Worked examples on a nanobody for Polyprotein 1

A phenylalanine closes the target chain shown here, and it offers a binder a flat, greasy, aromatic surface. The target is Polyprotein 1, possibly one domain of it, and the binder is a nanobody, whose three variable loops (CDR1, CDR2 and CDR3) do most of the touching.

Target sequence: MTTIVFMLMVYLGNTPEQERILFYDINRCKYFASKIMGQPPEPVTGRRYTAICKPVNVNLDNPNLRVF

Starting binder sequence: QVQLVESGGGPVEAGGSLRLSCAASGRTSSILFMAWFRQAPGKEREFLSVLLWRFGVPSIADSVKGRFTMSRDPAKITVYLQMNGLKPEDTAVYYCAALRPTSGGPLENPGAYDDWGQGTQVTVSS

Computed backbone of the complex, before any changes:
């Protein structure tokens, strides 16, 4: 059985961050995305974080899957 | 393993404030989230707040929003729970928890968390 969850994707400038965080609740995902984008530029590079929440279809029976 | 030590609990009068601390040690580089829960006698653990460690961004449960806030000090690897406007119904043992991505589940579920502190008692008198 599959369900829709929401993947928080974070970018520093144009470079995607490797970690992908999955949330059950789109509002929690959007909340974290908004707060991440509100941060000042990363001090070493001067680049800004951007973030999006992407709906993805997943199988919750997958033992390697971590959804929050 | 991550070791968590809470402090800052104690007796307080209604309307007062307390700041709880939770210092983390051990394999702290693996922490994804840190959270505060509380447990009153005879009740299940109640979710209060969670913080996405990498960015220091907290999310607060609606039941305590406006009175409780969560923050961190990354240099001390410590999270804080600032509690204002305390009421007798806030009397509970307050627990800090850490989530390393070794298990999953909703962030409000105590079962999602891998490491727990011993708890610190908060007692609010009228």
């Amino acid at each position: 059985m599959t369900t829709i969850v929401f993947m928080l994707m974070v970018y520093l400038g144009n470079t995607p961050e490797q970690e992908r965080i999955l949330f059950y609740d789109i509002n929690r995902c959007k909340y974290f995305a908004s707060k991440i984008m509100g941060q000042p530029p990363e001090p070493v590079t001067g680049r800004r974080y951007t973030a999006i929440c992407k709906p993805v279809n997943v199988n919750l029976d997958n033992p390697n899957l971590r959804v929050f | 393993q991550v070791q968590l030590v809470e402090s800052g609990g104690g007796p307080v009068e209604a309307g007062g404030s307390l700041r709880l601390s939770c210092a983390a040690s051990g394999r702290t580089s693996s922490i994804l989230f840190m959270a505060w829960f509380r447990q009153a006698p005879g009740k299940e653990r109640e979710f209060l707040s969670v913080l996405l460690w990498r960015f220091g961004v907290p999310s607060i449960a609606d039941s305590v929003k406006g009175r409780f806030t969560m923050s961190r000090d990354p240099a001390k690897i410590t999270v804080y729970l600032q509690m204002n406007g305390l009421k007798p119904e806030d009397t509970a043992v307050y627990y800090c928890a850490a989530l390393r991505p070794t298990s999953g589940g909703p962030l409000e579920n105590p079962g999602a968390y891998d490491d727990w502190g011993q708890g610190t008692q908060v007692t609010v008198s009228s």

That closing residue is the target's Phe68. Near it lie more apolar residues, Ile21, Phe23, Phe32 and Ile36, while Glu17 and Arg28 add opposite charges. In the starting binder, Leu32 and Phe33 of CDR1 and Leu99 and Leu107 of CDR3 all lean on Phe68. Arg54 of CDR2 forms a salt bridge with the target's Glu17, and Glu108 of CDR3 forms one with its Arg28. Binder residues are numbered sequentially along the chain, not by an antibody scheme. Every effect on binding described here is a prediction, made by evaluating model-built interfaces; nothing is measured. Each candidate is compared with the running best, which at first is the starting binder.

Problem. Two mutations are made together: p.Val57Leu in CDR2 and p.Leu107Ala in CDR3. How does the complex respond?

Solution. The pair is predicted to strongly destabilize the complex, so the running best stays as it is. Before the change, Val57 rests on the target's Phe32 and Lys35, and Leu107 on Arg28 and Phe68. Afterwards the model cannot place the binder reliably, so no new contacts can be read. Alanine probably offers too little apolar surface at 107, but the two mutations are not separated.

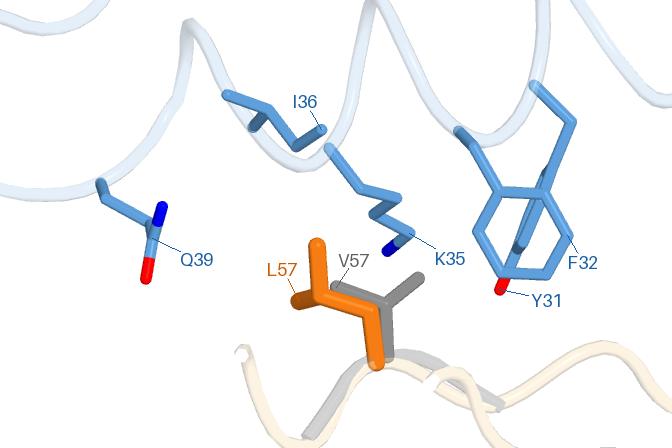
Close-up of p.Val57Leu, with the old side chain gray, the new one orange and the target's residues, including Phe32, Lys35 and Ile36, blue. In every panel, a dashed line is a polar contact in that particular model; some don't hold up in repeat predictions, and the text doesn't count them.

Problem. In CDR2, Phe55 touches the target's Val10, Ile36, Gln39 and Tyr49, and its backbone hydrogen-bonds to Gln39. What does p.Phe55Trp do?

Solution. Stability is predicted to stay about the same, and the mutation is not carried forward. Trp55 keeps Val10, Ile36 and Tyr49, and adds Glu17, with a hydrogen bond, and Ile21. In exchange, both contacts with Gln39 go, as does a hydrogen bond from the backbone of Pro58 to the target's Tyr31. One large aromatic replaces another, and the gains and losses plausibly cancel.

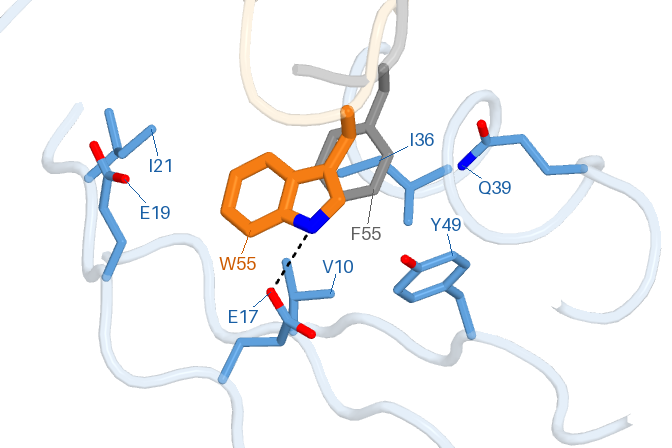
Close-up of p.Phe55Trp beside target residues including Val10, Glu17, Ile36 and Tyr49.

Problem. Ser29 belongs to CDR1 but has no steady contact with the target. Does p.Ser29Asp, which adds a negative charge, matter?

Solution. It is predicted neither to stabilize nor to destabilize the complex noticeably, and the running best is kept. Asp29 finds no steady partner on the target either. A charge with nothing close to act on would be expected to change little.

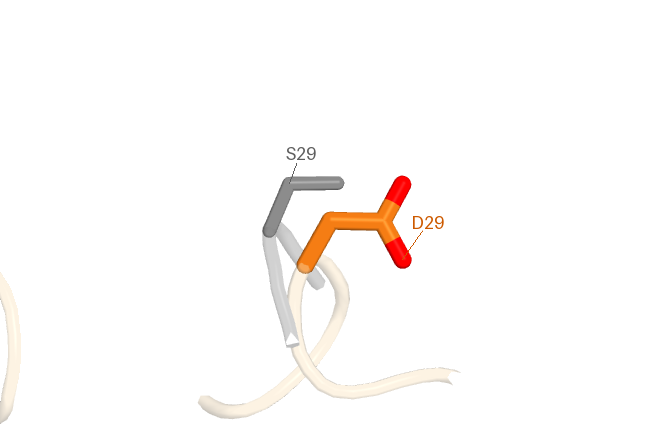
Close-up of p.Ser29Asp, where no target residue is close enough to be drawn.

Problem. Leu52 of CDR2 sits against the target's Ile21 and Phe32. What follows from p.Leu52Ile, a swap between two side chains of the same composition but different branching?

Solution. Almost nothing: the complex is predicted to be about as stable as before, and Leu52 remains in the running best. Ile52 touches the same two residues. Small shifts appear elsewhere, such as Phe33 losing its contact with Phe32 while Leu32 gains one with Glu19. Equal size and greasiness probably explain the tie.

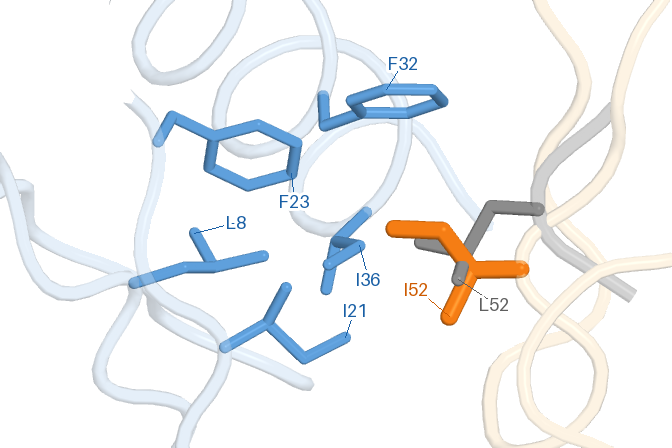
Close-up of p.Leu52Ile near target residues including Ile21 and Phe32.

Problem. Two mutations arrive together, p.Phe55Met in CDR2 and p.Pro106Arg in CDR3, where Pro106 lies against the target's Tyr24. What is their joint effect?

Solution. Together they are predicted to stabilize the complex, and both pass into the new running best. Met55 keeps Val10, Ile36 and Tyr49, gains Gln18 and gives up Gln39. Arg106 still rests on Tyr24. Nearby, Ser59 gains a hydrogen bond to the target's Arg28, while the one from the backbone of Pro58 to Tyr31 is lost. Methionine is apolar enough to suit the greasy patch under 55, but the credit cannot be divided between the two mutations.

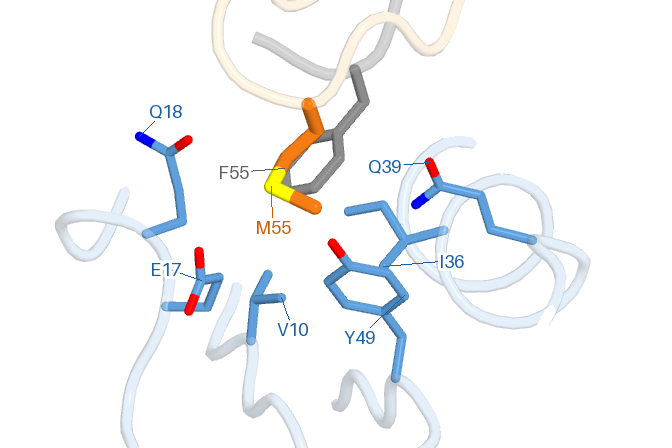
Close-up of p.Phe55Met with target residues including Val10, Gln18, Ile36 and Tyr49.

Problem. Leu99 and Leu107, both in CDR3, now each press on the target's Phe68. What happens when both become charged, through p.Leu99Arg and p.Leu107Glu?

Solution. This candidate is predicted to destabilize the complex severely, and neither mutation is kept. No dependable arrangement of the interface emerges, so the fate of each contact is unknown. The likely reason is that charged groups replace greasy ones against an aromatic ring, although the double change does not show which replacement costs more.

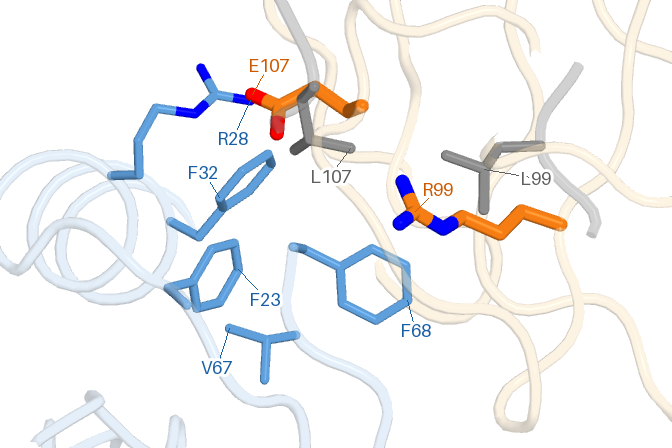
Close-up of p.Leu99Arg and p.Leu107Glu with target residues including Arg28 and Phe68.

Problem. Phe33 of CDR1 nestles among the target's Ile21, Phe23, Phe32 and Phe68, and Leu52 touches Ile21 and Phe32. How does the complex fare with p.Phe33Arg and p.Leu52Tyr?

Solution. Badly: a large destabilization is predicted, and the running best is unchanged. The model no longer settles on a trustworthy pose. Arginine brings a charge into a cluster of apolar residues, which plausibly hurts, but the larger, more polar tyrosine may contribute too.

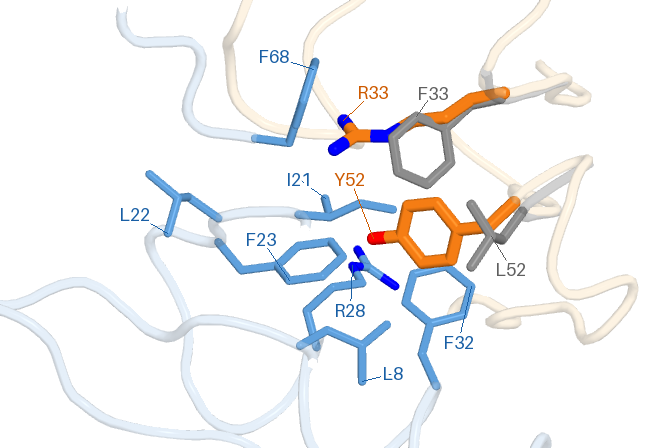
p.Phe33Arg and p.Leu52Tyr laid onto the earlier design's pose, near target residues including Ile21, Phe23, Phe32 and Phe68.

Problem. Arg54 of CDR2 reaches the target's Glu17, where its side chain hydrogen-bonds to the backbone, and it also lies along Gln18. What does p.Arg54Gly cost?

Solution. A great deal: this single mutation is predicted to strongly destabilize the complex, so Arg54 stays. Gly54 only grazes Gln18, and the hydrogen bond to Glu17 is gone. Glycine has no side chain with which to replace the arginine's reach or charge. Since nothing else is changed, the loss can be assigned to this position.

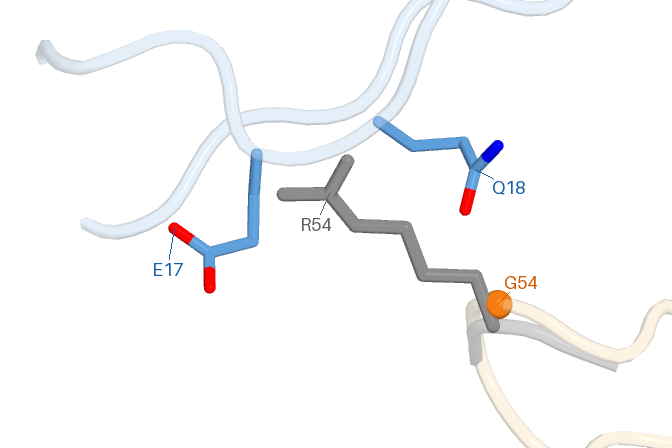
Close-up of p.Arg54Gly beside the target's Glu17 and Gln18.

Problem. Leu32 of CDR1 leans on Phe68, and Val57 of CDR2 touches Phe32, Lys35 and Ile36. What is the result of p.Leu32Arg with p.Val57His?

Solution. The pair is predicted to destabilize the complex by a wide margin, and both original residues remain. Again the modelled pose is too uncertain to say what the new side chains touch. Both mutations put more polar groups where apolar ones met a largely greasy surface, a reasonable suspect, but their shares are unknown.

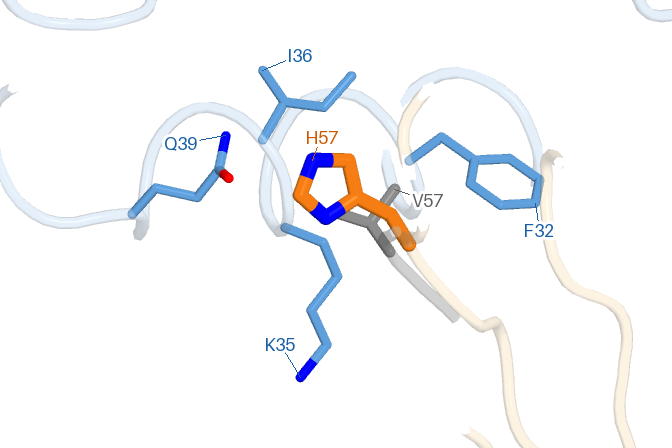
Close-up of p.Val57His near the target's Phe32, Lys35, Ile36 and Gln39.

Problem. Arg106, carried in the running best, lies against the target's Tyr24. Does p.Arg106Lys alter the balance?

Solution. The predicted stability barely moves, and Arg106 is retained. Lys106 rests on Tyr24 just as the arginine does. Both side chains are long and positively charged, which probably makes them interchangeable here.

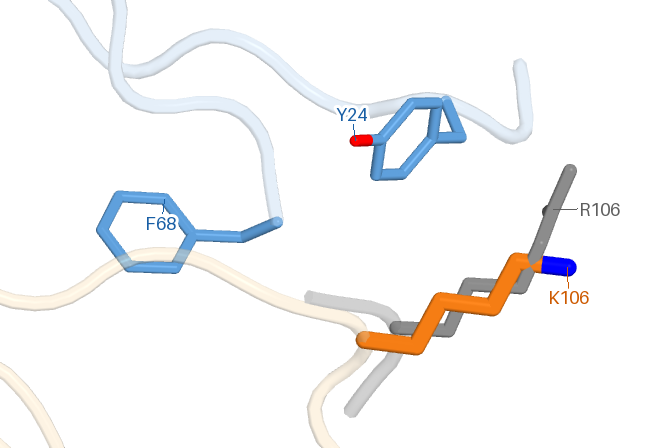
Close-up of p.Arg106Lys beside the target's Tyr24 and Phe68.

Problem. Pro58 of CDR2 makes only slight contact with the target's Tyr31, Phe32 and Lys35, while Leu107 sits on Phe68. What do p.Pro58Val and p.Leu107Tyr do together?

Solution. They are predicted to leave the complex about as stable as it was, and neither is adopted. The backbone of Val58 hydrogen-bonds to Tyr31. Tyr107 hydrogen-bonds to Arg28 and touches Arg28 and Phe32, but no longer Phe68. Meanwhile Ser59 loses its hydrogen bond to Arg28, and Arg106 comes near that same residue, like charge facing like. The new contacts may simply pay for the lost ones.

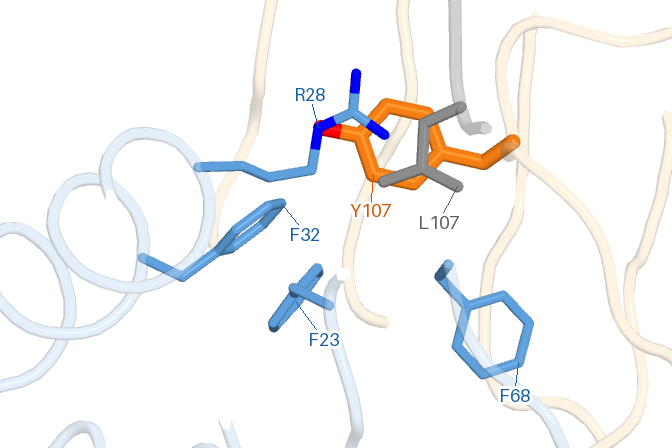
Close-up of p.Leu107Tyr with the target's Phe23, Arg28, Phe32 and Phe68.

Problem. Leu99 of CDR3 has one partner, the target's Phe68. What does trimming it slightly, by p.Leu99Val, achieve?

Solution. The mutation is predicted to stabilize the complex, and Val99 joins Met55 and Arg106 in the running best. Val99 still rests on Phe68, so its own contact does not explain the gain. Elsewhere, Leu32 picks up Glu19 and Ile21 and Arg54 picks up Glu17, while Val57 loses Ile36 and Ser59 loses its hydrogen bond to Arg28. Valine stays apolar, as Phe68 would favor, but why it surpasses leucine remains unclear.

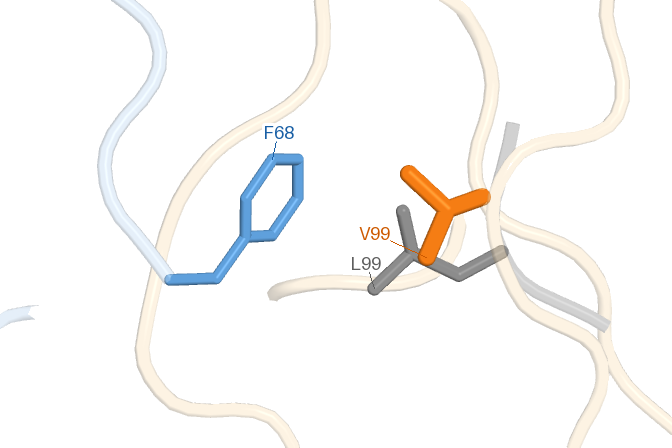
Close-up of p.Leu99Val beside the target's Phe68.

Problem. Val57 touches Phe32 and Lys35, and Leu107 touches Arg28 and Phe68. What comes of p.Val57Met combined with p.Leu107Lys?

Solution. A strong destabilization is predicted, and the running best holds. The interface cannot be modelled with confidence, so the contacts of Met57 and Lys107 are unknown. A charged side chain in place of an apolar one facing Phe68 is a plausible cause, though Met57 cannot be cleared.

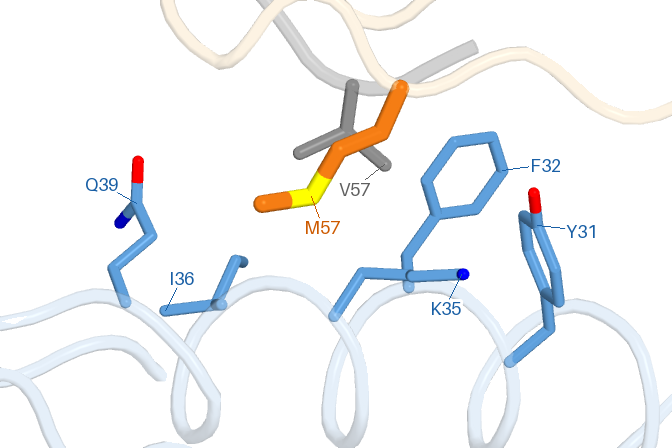
Close-up of p.Val57Met near target residues including Phe32, Lys35 and Ile36.

Problem. Ser59 of CDR2 is a short polar residue resting on the target's Tyr31. What does the longer p.Ser59Gln change?

Solution. It is predicted to stabilize the complex, and Gln59 enters the running best. The contact with Tyr31 persists, and a hydrogen bond to Arg28 is added. The extra length probably lets a polar group reach Arg28 while the residue stays on Tyr31.

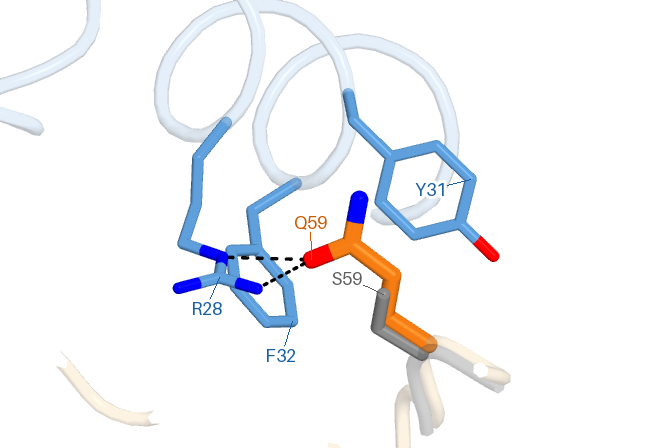
Close-up of p.Ser59Gln with the target's Arg28, Tyr31 and Phe32.

Problem. Ser103 of CDR3 barely meets the target's Arg66 and Phe68. What is the effect of p.Ser103Lys?

Solution. No real change in stability is predicted, and Ser103 stays. Lys103 makes the same faint contact with the same two residues. The added length and charge seem to find no useful partner.

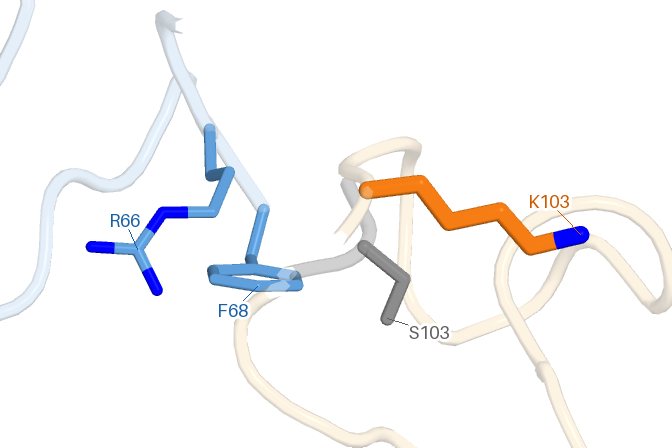
Close-up of p.Ser103Lys beside the target's Arg66 and Phe68.

Problem. Leu52 still sits against Ile21 and Phe32. What if its side chain is removed altogether, by p.Leu52Gly?

Solution. The complex is predicted to be strongly destabilized, and Leu52 is kept. The model offers no firm pose for the glycine version. Losing all the apolar surface that faced Ile21 and Phe32 is the likely reason, and as a single mutation it points to this position alone.

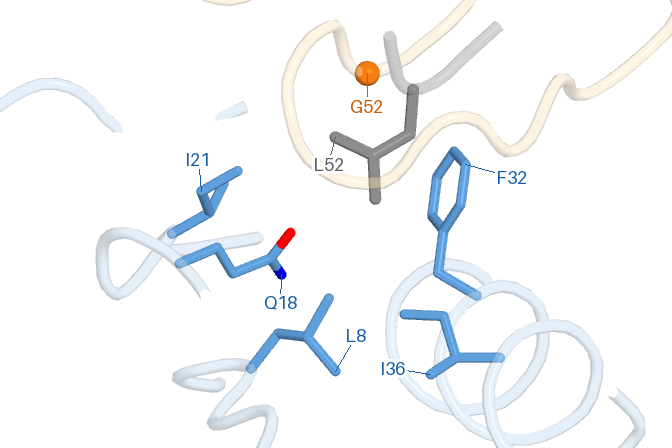
Close-up of p.Leu52Gly near target residues including Ile21, Phe32 and Ile36.

The overall best is therefore the binder carrying p.Phe55Met, p.Pro106Arg, p.Leu99Val and p.Ser59Gln, predicted to form a far more stable complex than the starting one.

Final binder sequence: QVQLVESGGGPVEAGGSLRLSCAASGRTSSILFMAWFRQAPGKEREFLSVLLWRMGVPQIADSVKGRFTMSRDPAKITVYLQMNGLKPEDTAVYYCAAVRPTSGGRLENPGAYDDWGQGTQVTVSS

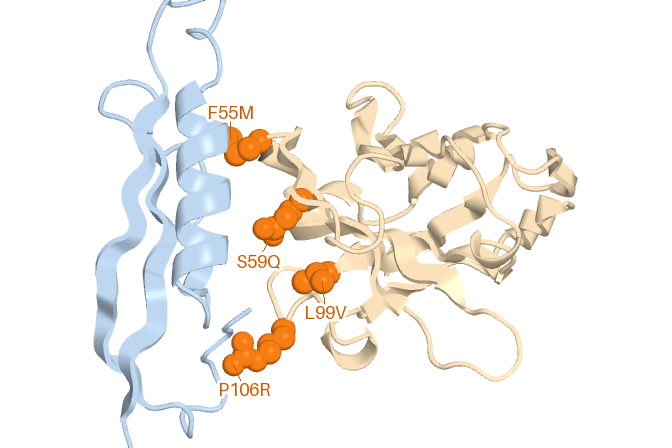
The whole final complex, with the target pale blue, the binder pale orange and the side chains that differ from the start shown as orange spheres.

What does this target want from a binder? The predictions favor an apolar side chain at 52, facing Ile21 and Phe32: leucine and isoleucine serve equally, and glycine fails. They favor arginine at 54, for Glu17 and Gln18, where glycine also fails. These two positions have the clearest support, since single mutations test them.

At 59, glutamine is favored over serine, in keeping with its reach to Arg28. At 99, a small apolar residue suits Phe68, with valine ahead of leucine. At 55, a sizable apolar residue fits: tryptophan matches phenylalanine, while methionine's benefit is known only alongside Arg106. At 106, arginine and lysine perform alike.

Other lessons rest on paired mutations and stay tentative. Leu32, Phe33, Val57 and Leu107 are best left alone, because nearly every candidate that alters them collapses; the exception is tyrosine at 107, tolerated together with Val58. The predictions advise against charge at 32, 33, 99 and 107, where the surroundings are largely greasy. Positions 29 and 103 have little influence in the single changes tried. The salt bridge between the binder's Glu108 and the target's Arg28, and the backbone pairing of Gly105 with Val67, persist in the final model but are never tested, so keeping them is merely the cautious choice.